The target is the UPF0113 domain-containing protein from *Sulfolobus acidocaldarius*.

Target sequence: MRSSKRLNFIVLDKSRLIELLHPIYKKYNCNEEYSFLENKLIIKFKSSFEQIEIIENNSKVREVLDELEKIGLFPYSVGEPIILKKGKDVRPLIPLAKYLSQVCKNKLILKSKLAEKITYGKTVRLSLGSLKIKEGSYLVYNEKNDFICYSNVKIDKKGIKIIPELDIGWYLRKGG

Starting binder, a minibinder of 63 residues: MKTAKELKKELRDLQDKVREEYREEFGVDELDDDDEDYILYNISSDDRKQMAKLIQELIAAKQ

Backbone model:
Amino acid sequence: MRSSKRLNFIVLDKSRLIELLHPIYKKYNCNEEYSFLENKLIIKFKSSFEQIEIIENNSKVREVLDELEKIGLFPYSVGEPIILKKGKDVRPLIPLAKYLSQVCKNKLILKSKLAEKITYGKTVRLSLGSLKIKEGSYLVYNEKNDFICYSNVKIDKKGIKIIPELDIGWYLRKGG
Amino acid sequence: MKTAKELKKELRDLQDKVREEYREEFGVDELDDDDEDYILYNISSDDRKQMAKLIQELIAAKQ
Repeated sequence: MRSSKRLNFIVLDKSRLIELLHPIYKKYNCNEEYSFLENKLIIKFKSSFEQIEIIENNSKVREVLDELEKIGLFPYSVGEPIILKKGKDVRPLIPLAKYLSQVCKNKLILKSKLAEKITYGKTVRLSLGSLKIKEGSYLVYNEKNDFICYSNVKIDKKGIKIIPELDIGWYLRKGG
Repeated sequence: MKTAKELKKELRDLQDKVREEYREEFGVDELDDDDEDYILYNISSDDRKQMAKLIQELIAAKQ
């Protein structure tokens, strides 16, 4: 019985993280550029889910994490959480979006009322002529260029549907 | 300006706050691994960012 111990940290290789990022990059139509990983330390939390974080590489990072462990401190985040993985299911997290924005083509901007609606997890429906867009997966922004969510866009005779990716908690509770 | 000692105290206080909020919300006295997983995946953005910020400040204090 692991006695409610804190989550353990494991350092991952850059190549392993790129393998996880590749399907995400393909999904959002991104150039295969990984320069944001330069000089980063990649940390994985070991739990029933794998949360992967990046932090600026510094010679003192491991020393600090070791010191915290010795005094029983296991923070729930040490840097930017970019990926959540359960089995084969790999999902981008919100902090990854700023890096994807630099290299991905599938981005869309919603007007304030629609942006608010999708922030609450609701599908946005637009008429066919209101937006020139292909079906696919998109990073969604508001008019202020704030990232809102990852999404799927579907198009049929009735219009365009912009469907927010549900948070990992909803997915896990729904899936068996 | 903060010392490593002060930063570790702030980090412990924040971790204690997050865990206590969970215990109160779900009516539990002790946290198991499933509880800790829930906290990890449902921690507020503000608390997560503050924890990460404190870690960055600790690293800077070691420079």

The structures and the verdicts on binding below all come from computation; they reflect how good each interface is predicted to look, and no experiment stands behind them.

The first candidate makes one change to the starting binder, our first reference: isoleucine 55 to valine, in the third helix. It is predicted to improve binding, so valine 55 is carried forward in the new reference. Both side chains rest against the target's Pro75 and Val78. Nearby, the binder's Gln15 gains contact with target Phe74 and Ala52 with target Ser77, while Lys62 loses its salt bridge to target Glu63 but keeps the one to Glu67. A plausible reading is that the slightly smaller valine still fills this greasy spot and fits it better.

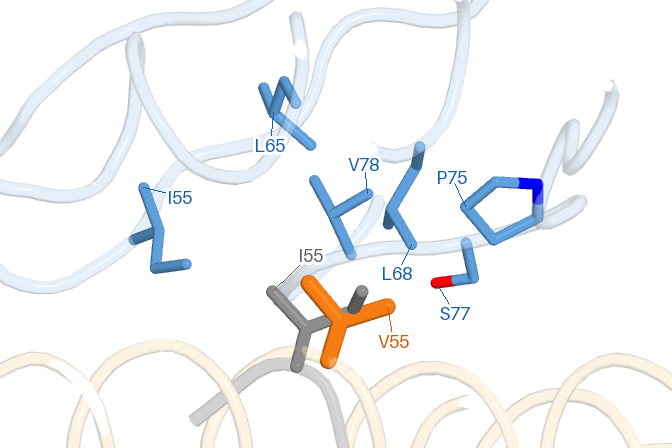
Isoleucine 55 to valine, with the old side chain in gray, the new one in orange and target residues, including Pro75 and Val78, in blue. The close-ups each come from a single predicted structure, whose polar contacts are dashed; the text counts only contacts that most of the models share.

The next candidate changes glutamate 36 to arginine, in the binder's second helix. The modelled interaction gets weaker, and the reference stands. Glu36 hydrogen-bonds to the target's Tyr76. Arg36 leaves that partner and instead touches target Lys5, hydrogen-bonding to its backbone. The binder's Val18 also loses Tyr76, although Lys62 regains its salt bridge to Glu63. The likely problem is charge: arginine brings a positive group up to a lysine.

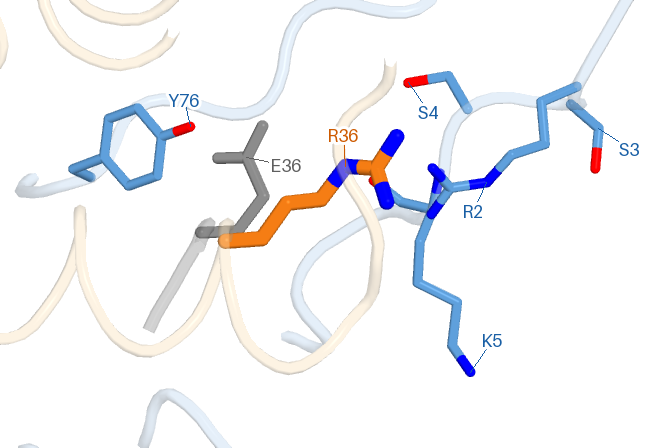
Glutamate 36 to arginine, near target residues Lys5 and Tyr76.

Now lysine 8 to arginine, in the first helix. This candidate is predicted to bind about as well as the reference, which is retained. Lys8 forms a salt bridge with target Glu67 and lies against Ile71; Arg8 only grazes Leu68, Ile71 and Leu73. Contacts from Gln15 to Phe74 and from Leu58 to Val64 disappear, while Lys62 again pairs with Glu63. That regained salt bridge may offset some of the loss, but the contacts do not fully explain the tie.

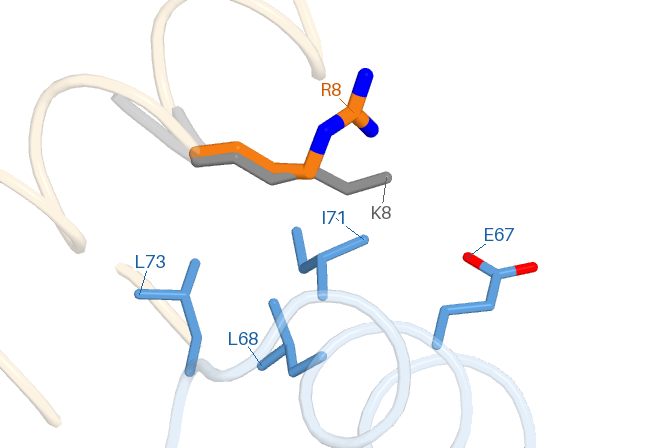
Lysine 8 to arginine, near target residues Glu67, Leu68, Ile71 and Leu73.

Three changes come together in the following candidate: leucine 40 to asparagine in helix 2, and arginine 48 to glutamate and valine 55 to leucine in helix 3. By the score it is far inferior, and none of the three is kept. Leu40 sits against target Phe45 and Tyr76, and Asn40 holds only Tyr76. Arg48 hydrogen-bonds to Ser77 and contacts Pro81; Glu48 loses both interactions, still touches Ser77, and lies near the target's like-charged Glu53. Leu55 gives up Pro75 for Leu65 while keeping Val78. A polar group in a greasy pocket and an acid near an acid are both plausible faults, but the trio cannot be separated.

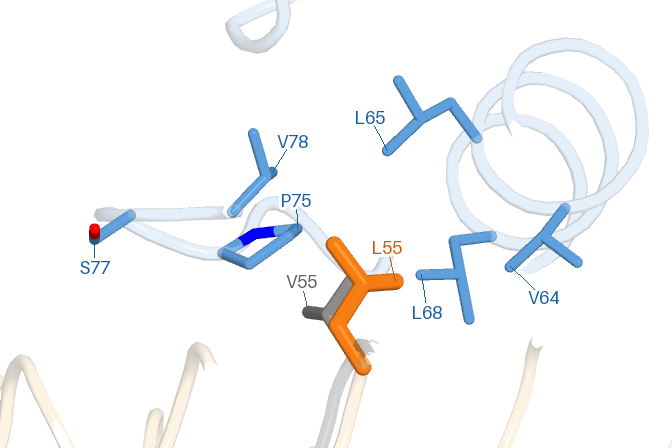
Valine 55 to leucine, one of three changes in this candidate, near target residues Leu65, Pro75 and Val78.

Consider arginine 19 to phenylalanine, in helix 1. The change is predicted to impair binding, so arginine stays. Arg19 hydrogen-bonds to the target's Tyr76, despite having the like-charged Arg2 close by. Phe19 still lies against Tyr76 but cannot make a side-chain hydrogen bond, which probably matters here. The neighbourhood shifts too: Glu36 loses its hydrogen bond to Tyr76, Val18 its contact with the same residue, and Gln15 its contact with Phe74. Lys62 regains Glu63.

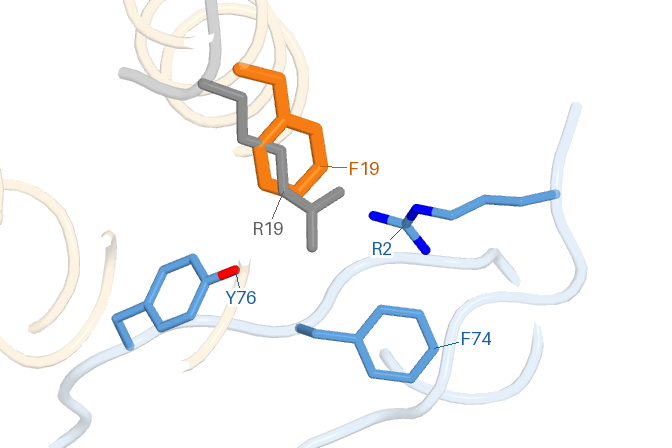
Arginine 19 to phenylalanine, near target residues Arg2, Phe74 and Tyr76.

Another candidate combines arginine 12 to lysine in helix 1 with leucine 58 to tyrosine and lysine 62 to leucine in helix 3. It is predicted to bind worse than the reference, which is unchanged. Arg12 hydrogen-bonds to the backbone of target Ile71 and touches Leu73; Lys12 retains only the Leu73 contact. Tyr58 keeps Leu58's contacts with Val64 and Leu68 and adds a hydrogen bond to Glu67. Leu62 still touches Lys60 but loses Val64 and the salt bridge to Glu67, and Lys8 no longer reaches Ile71. Losing a positive charge opposite Glu67 may contribute, though the blame cannot be assigned to one change.

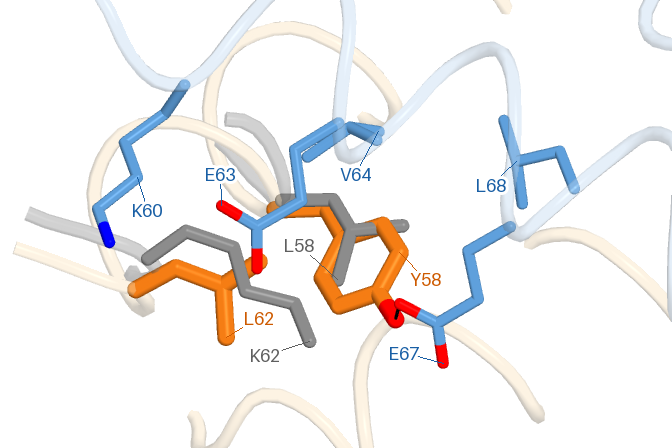
Leucine 58 to tyrosine and lysine 62 to leucine, near target residues Lys60, Val64, Glu67 and Leu68.

Next come arginine 12 to histidine in helix 1, and aspartate 37 to lysine and tyrosine 41 to methionine in helix 2. Together they are predicted to diminish binding, and the reference keeps its original residues. His12, like Lys12 before it, touches Leu73 without the hydrogen bond to Ile71's backbone. Asp37 contacts target Ser47 and hydrogen-bonds to Ser48, both side chain and backbone; Lys37 has just one hydrogen bond to Ser48. Met41 keeps Tyr41's contacts with Phe49 and Leu84, trades Leu172 for Trp170, and loses hydrogen bonds to the backbones of Phe49 and Glu50, while its own backbone bonds to Arg173. Contacts from Lys8 to Ile71, Gln15 to Phe74 and Leu40 to Phe45 also vanish. The thinner hydrogen bonding may explain the drop, with no single change identified as the cause.

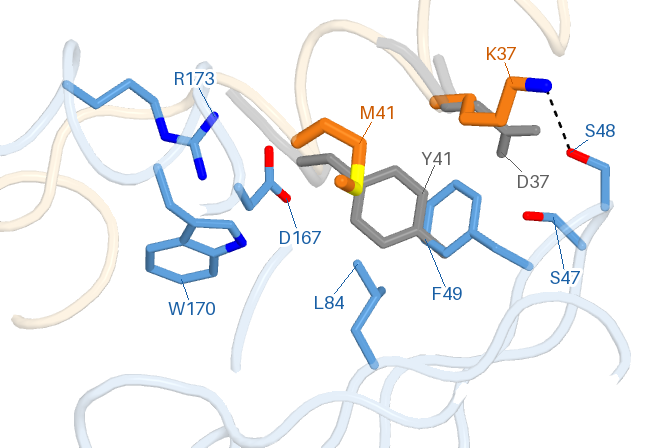
Aspartate 37 to lysine and tyrosine 41 to methionine, near target residues Ser47, Ser48, Phe49, Leu84 and Trp170.

Glutamate 36 to asparagine, isoleucine 43 to threonine and arginine 48 to asparagine make up the candidate after that. The modelled interaction gets much weaker, and the reference holds. Asn36 preserves the hydrogen bond to target Tyr76. Ile43, in the loop between helices 2 and 3, rests on Tyr76, whereas Thr43 has no steady partner on the target. Asn48 still touches Ser77 but loses Arg48's hydrogen bond to it and contact with Pro81. Lys8 gains contact with Glu67, and the backbones of Ala52 and target Ser77 form a hydrogen bond. The shorter, more polar side chains at 43 and 48 are reasonable suspects, still untested singly.

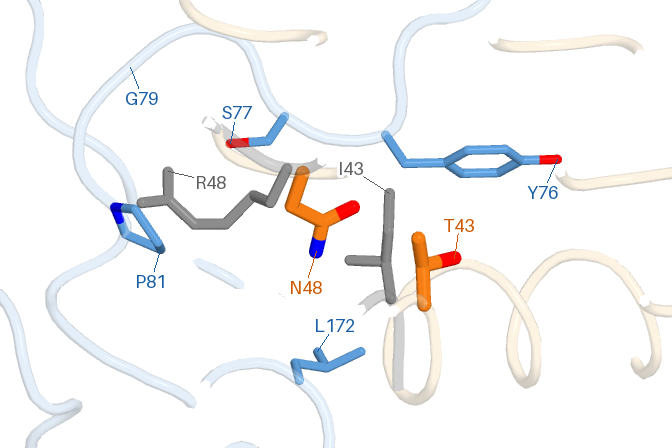
Isoleucine 43 to threonine and arginine 48 to asparagine, near target residues Tyr76, Ser77 and Pro81.

Take isoleucine 59 to tyrosine, near the end of helix 3. This candidate is far inferior by the score, and isoleucine remains. Curiously, Tyr59 keeps the contacts with target Val61 and Val64 and adds Ile55. Lys8 loses Ile71 and Gln15 loses Phe74, while Lys62 regains Glu63. The contact changes do not account for so large a loss; the bulk and polar hydroxyl of tyrosine may suit this greasy patch poorly.

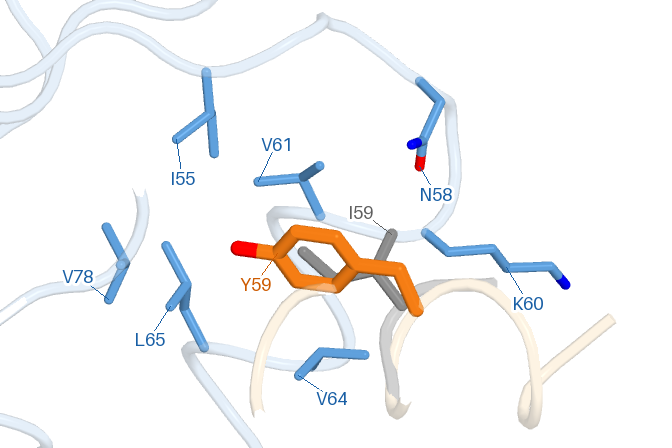
Isoleucine 59 to tyrosine, near target residues Ile55, Val61 and Val64.

Alanine 52 to glycine, in the middle of helix 3, is the next change. It is predicted to bind worse, and alanine stays in the reference. Ala52 touches Ser77, Val78 and Gly79 of the target. Gly52 has no side chain to make those contacts, though its backbone hydrogen-bonds with that of Ser77. Gln15 also loses Phe74. The missing methyl group probably leaves the contact too thin.

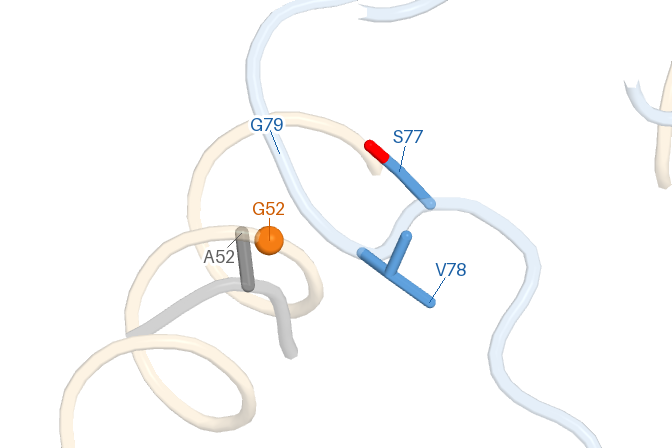
Alanine 52 to glycine, near target residues Ser77, Val78 and Gly79.

In helix 2, isoleucine 39 to tyrosine is predicted to impair binding, leaving the reference as it was. Either side chain lies against the target's Tyr76, but with Tyr39 the neighbouring Leu40 loses Phe45. The larger ring may crowd its surroundings.

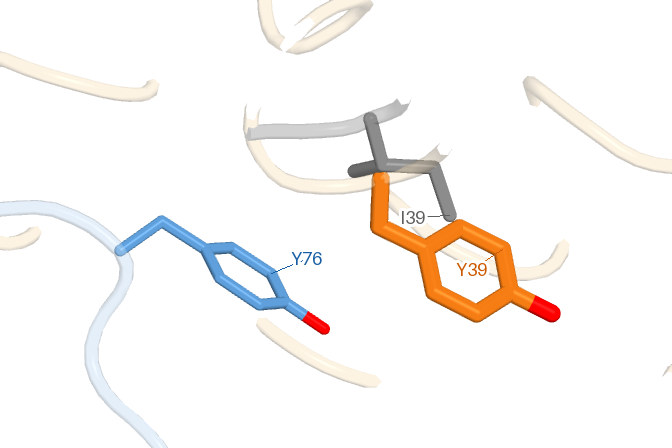
Isoleucine 39 to tyrosine, near target residue Tyr76.

Position 52 returns with alanine to leucine. The predicted binding is far worse, and alanine is retained again. Leu52 keeps Val78 and Gly79 but loses Ser77. Gln56 loses its hydrogen bond to the backbone of Val78, and Lys8 its contact with Ile71; Lys62 regains Glu63. Since glycine also does worse here, the inference is that space is tight and methyl-sized.

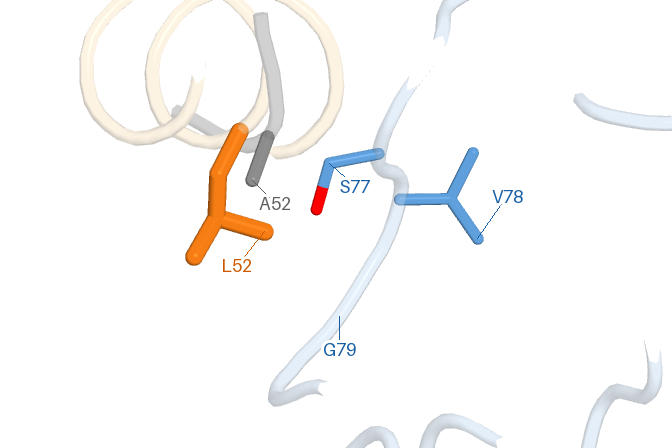
Alanine 52 to leucine, near target residues Ser77, Val78 and Gly79.

A further candidate carries arginine 19 to aspartate in helix 1, with glutamine 56 to leucine and lysine 62 to glutamate in helix 3. It comes out level with the reference by the score, and its changes are not adopted. Asp19 keeps the hydrogen bond to target Tyr76 and adds a salt bridge to Arg6. Leu56 still touches Ile55 but gives up Gln56's hydrogen bond to Val78's backbone. Glu62 touches Val64, loses Lys60 and the salt bridge to Glu67, and now lies near that like charge. Glu36 also loses its hydrogen bond to Tyr76. Perhaps the favorable charge pairing at 19 offsets the unfavorable one at 62, but the changes are not isolated.

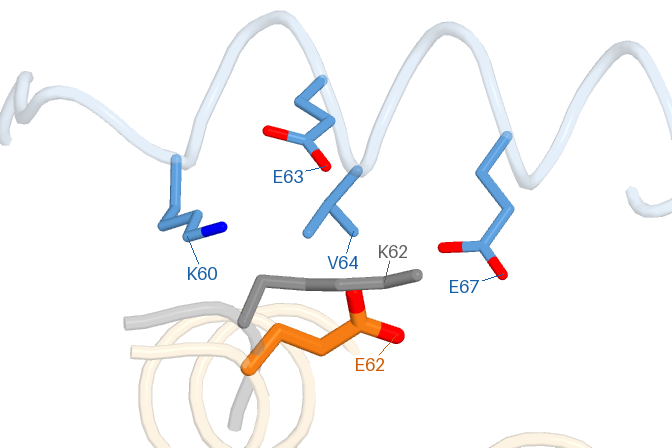
Lysine 62 to glutamate, one of three changes in this candidate, near target residues Lys60, Val64 and Glu67.

With tyrosine 38 to isoleucine, in helix 2, the modelled interaction is about as strong as before, and the reference keeps tyrosine. Neither side chain has a steady partner on the target, which fits the small effect. Lys62 regains its salt bridge to Glu63, with no clear benefit.

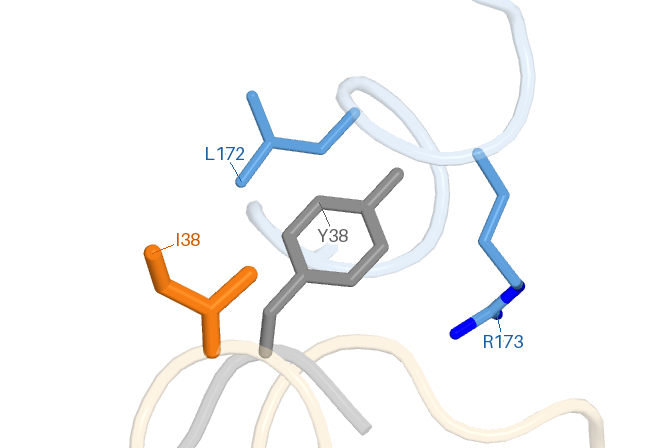
Tyrosine 38 to isoleucine, near target residues Leu172 and Arg173.

Aspartate 37 to glutamate and tyrosine 41 to leucine, both in helix 2, join methionine 51 to phenylalanine in helix 3. This candidate is predicted to boost binding, and all three changes enter the reference alongside valine 55. Glu37 retains the contact with target Ser47 and the hydrogen bonds to Ser48, adding a hydrogen bond to Ser47 and contact with Phe49. Leu41 keeps Phe49 and Leu84 but loses Leu172 and the hydrogen bonds to the backbones of Phe49 and Glu50. Phe51 rests on Pro75 and Tyr76, just as Met51 does. Lys8 gains contact with Glu67, and Gln15 loses Phe74. Glutamate's longer reach toward the serines may help, but the gain belongs to the set.

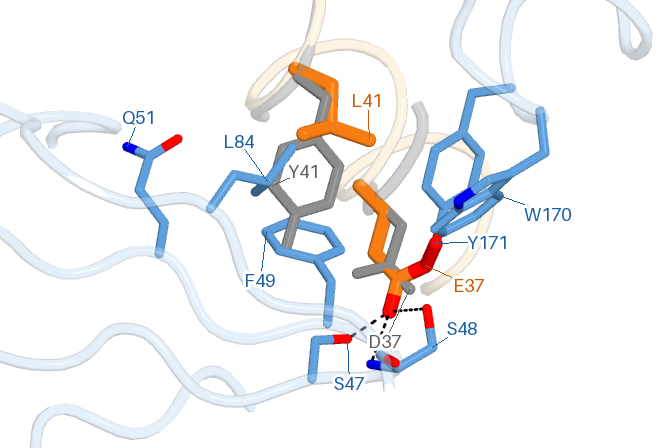
Aspartate 37 to glutamate and tyrosine 41 to leucine, near target residues Ser47, Ser48, Phe49 and Leu84.

Against this new reference stands a candidate with lysine 5 to glutamate in helix 1, glutamate 36 to arginine in helix 2 and glutamine 56 to threonine in helix 3. It is predicted to bind worse, so none is carried forward. The binder's residue 5 has no steady target contact in either form. Glu36 now has a salt bridge with the target's own Lys5 as well as its hydrogen bond to Tyr76; Arg36 loses both and lies near the like-charged Arg2. Thr56 merely grazes Val78, losing Ile55 and the hydrogen bond to Val78's backbone. Contacts from Lys8 to Glu67 and Leu11 to Leu73 go, as does Arg19's hydrogen bond to Tyr76. Reversed charge at 36 is a likely contributor, though not isolated here.

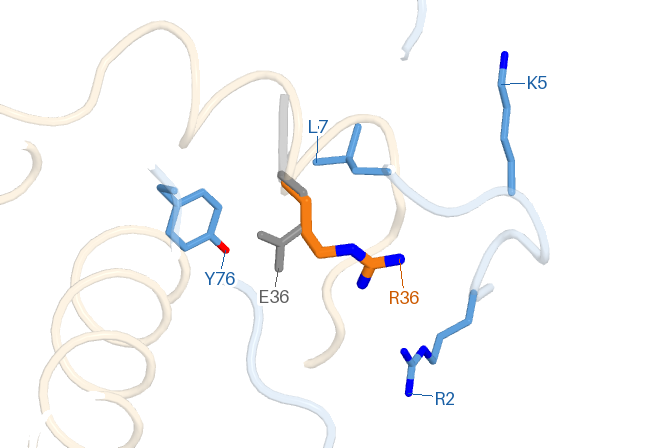
Glutamate 36 to arginine, one of three changes in this candidate, near target residues Arg2, Lys5 and Tyr76.

Glutamate 36 to arginine is then made alone in this reference. The score places it below the reference, so glutamate stays. Arg36 only brushes Lys5 and Tyr76, without the salt bridge or hydrogen bond. Leu11 again loses Leu73, and Arg19 its hydrogen bond to Tyr76. This isolates the change: the swap is unfavorable by itself, consistent with a positive charge facing a basic patch.

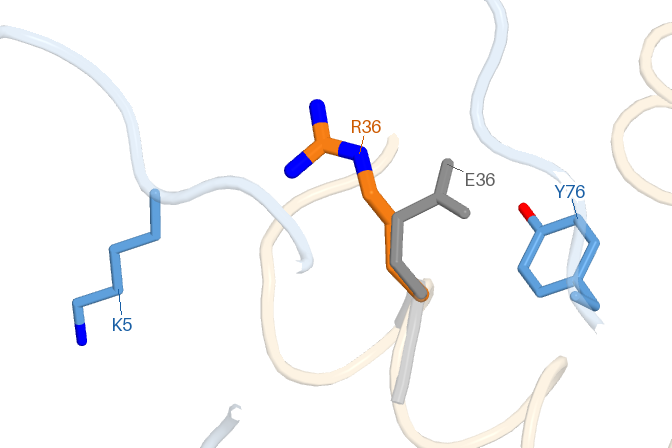
Glutamate 36 to arginine as a single change, near target residues Lys5 and Tyr76.

At the end of helix 2, asparagine 42 to histidine leaves predicted binding about the same, and the reference is unchanged. Asn42 lightly touches target Leu172, whereas His42 contacts and hydrogen-bonds to Arg173. Lys8 loses its contact with Glu67, which may offset part of that gain.

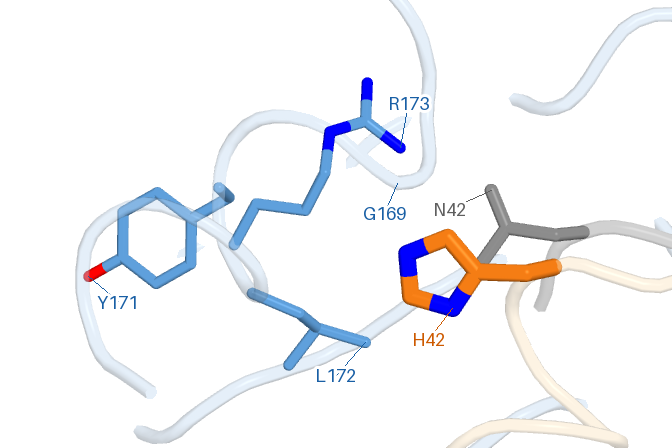
Asparagine 42 to histidine, near target residues Leu172 and Arg173.

The last candidate changes methionine 1 to glycine, at the binder's flexible start. Predicted binding is again about the same, and methionine stays. Neither residue has a steady contact with the target, so little effect is unsurprising.

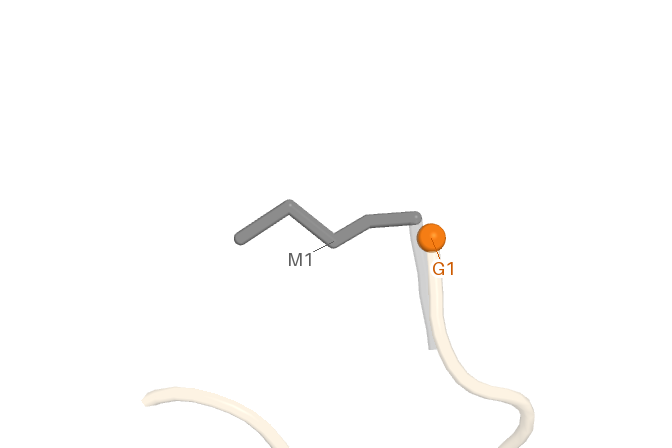
Methionine 1 to glycine, with no target residue close enough to be drawn.

The overall best is therefore the reference carrying valine 55, glutamate 37, leucine 41 and phenylalanine 51, predicted to bind far better than the starting binder.

Final binder sequence: MKTAKELKKELRDLQDKVREEYREEFGVDELDDDDEEYILLNISSDDRKQFAKLVQELIAAKQ

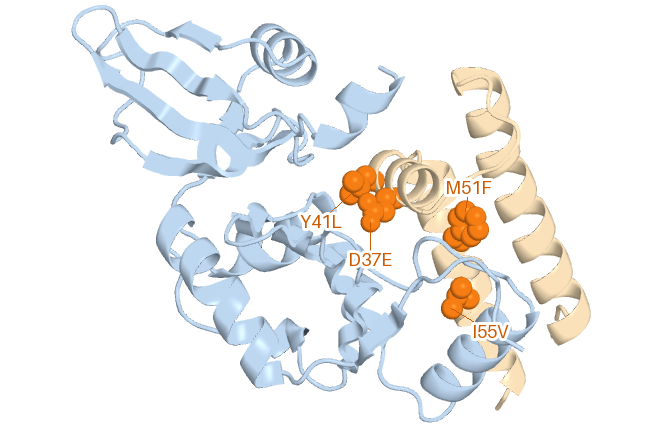
The whole final complex, with the target in pale blue, the binder in pale orange and the side chains that differ from the start as orange spheres.

What, then, do the predictions favor against this target? Its Tyr76 is the hub. Binder residues Val18, Ile39, Leu40, Ile43 and Phe51 surround it with greasy contacts, while Arg19 and Glu36 hydrogen-bond to it. At 39, isoleucine is favored over tyrosine. At 36, an acid suits the nearby Lys5, and arginine loses whenever it appears, including alone. At 19, a polar side chain able to hydrogen-bond seems useful: phenylalanine does worse, while aspartate is tolerated in company.

Helix 3 needs careful sizing. Alanine is favored at 52 over both glycine and leucine, valine at 55 over isoleucine, and isoleucine at 59 over tyrosine. Leu11, Leu58 and Ile59 cover the greasy strip including Val61, Val64, Leu68 and Leu73, so greasy side chains look suitable there, although 11 is never varied and 58 only in a group.

Near Ser47 and Ser48, an acid at 37 looks suitable, with glutamate part of the improved set and lysine part of a weaker one. Leucine at 41 and phenylalanine at 51 share that improvement, so their separate worth is unknown. Arginine at 12 and 48 looks worth keeping, since every replacement falls in a losing group, but none is tested alone. The case for lysine at 62 is weaker: leucine appears in a losing group, yet glutamate appears in a tied one. Lysine and arginine are about equal at 8, and positions 1, 38 and 42 tolerate the changes tried.

The main things to avoid are positive charge at 36, bulk at 52 and 59, and an empty space at 52. A new contact alone is no guarantee: Tyr59 gains one and is still predicted to bind far worse.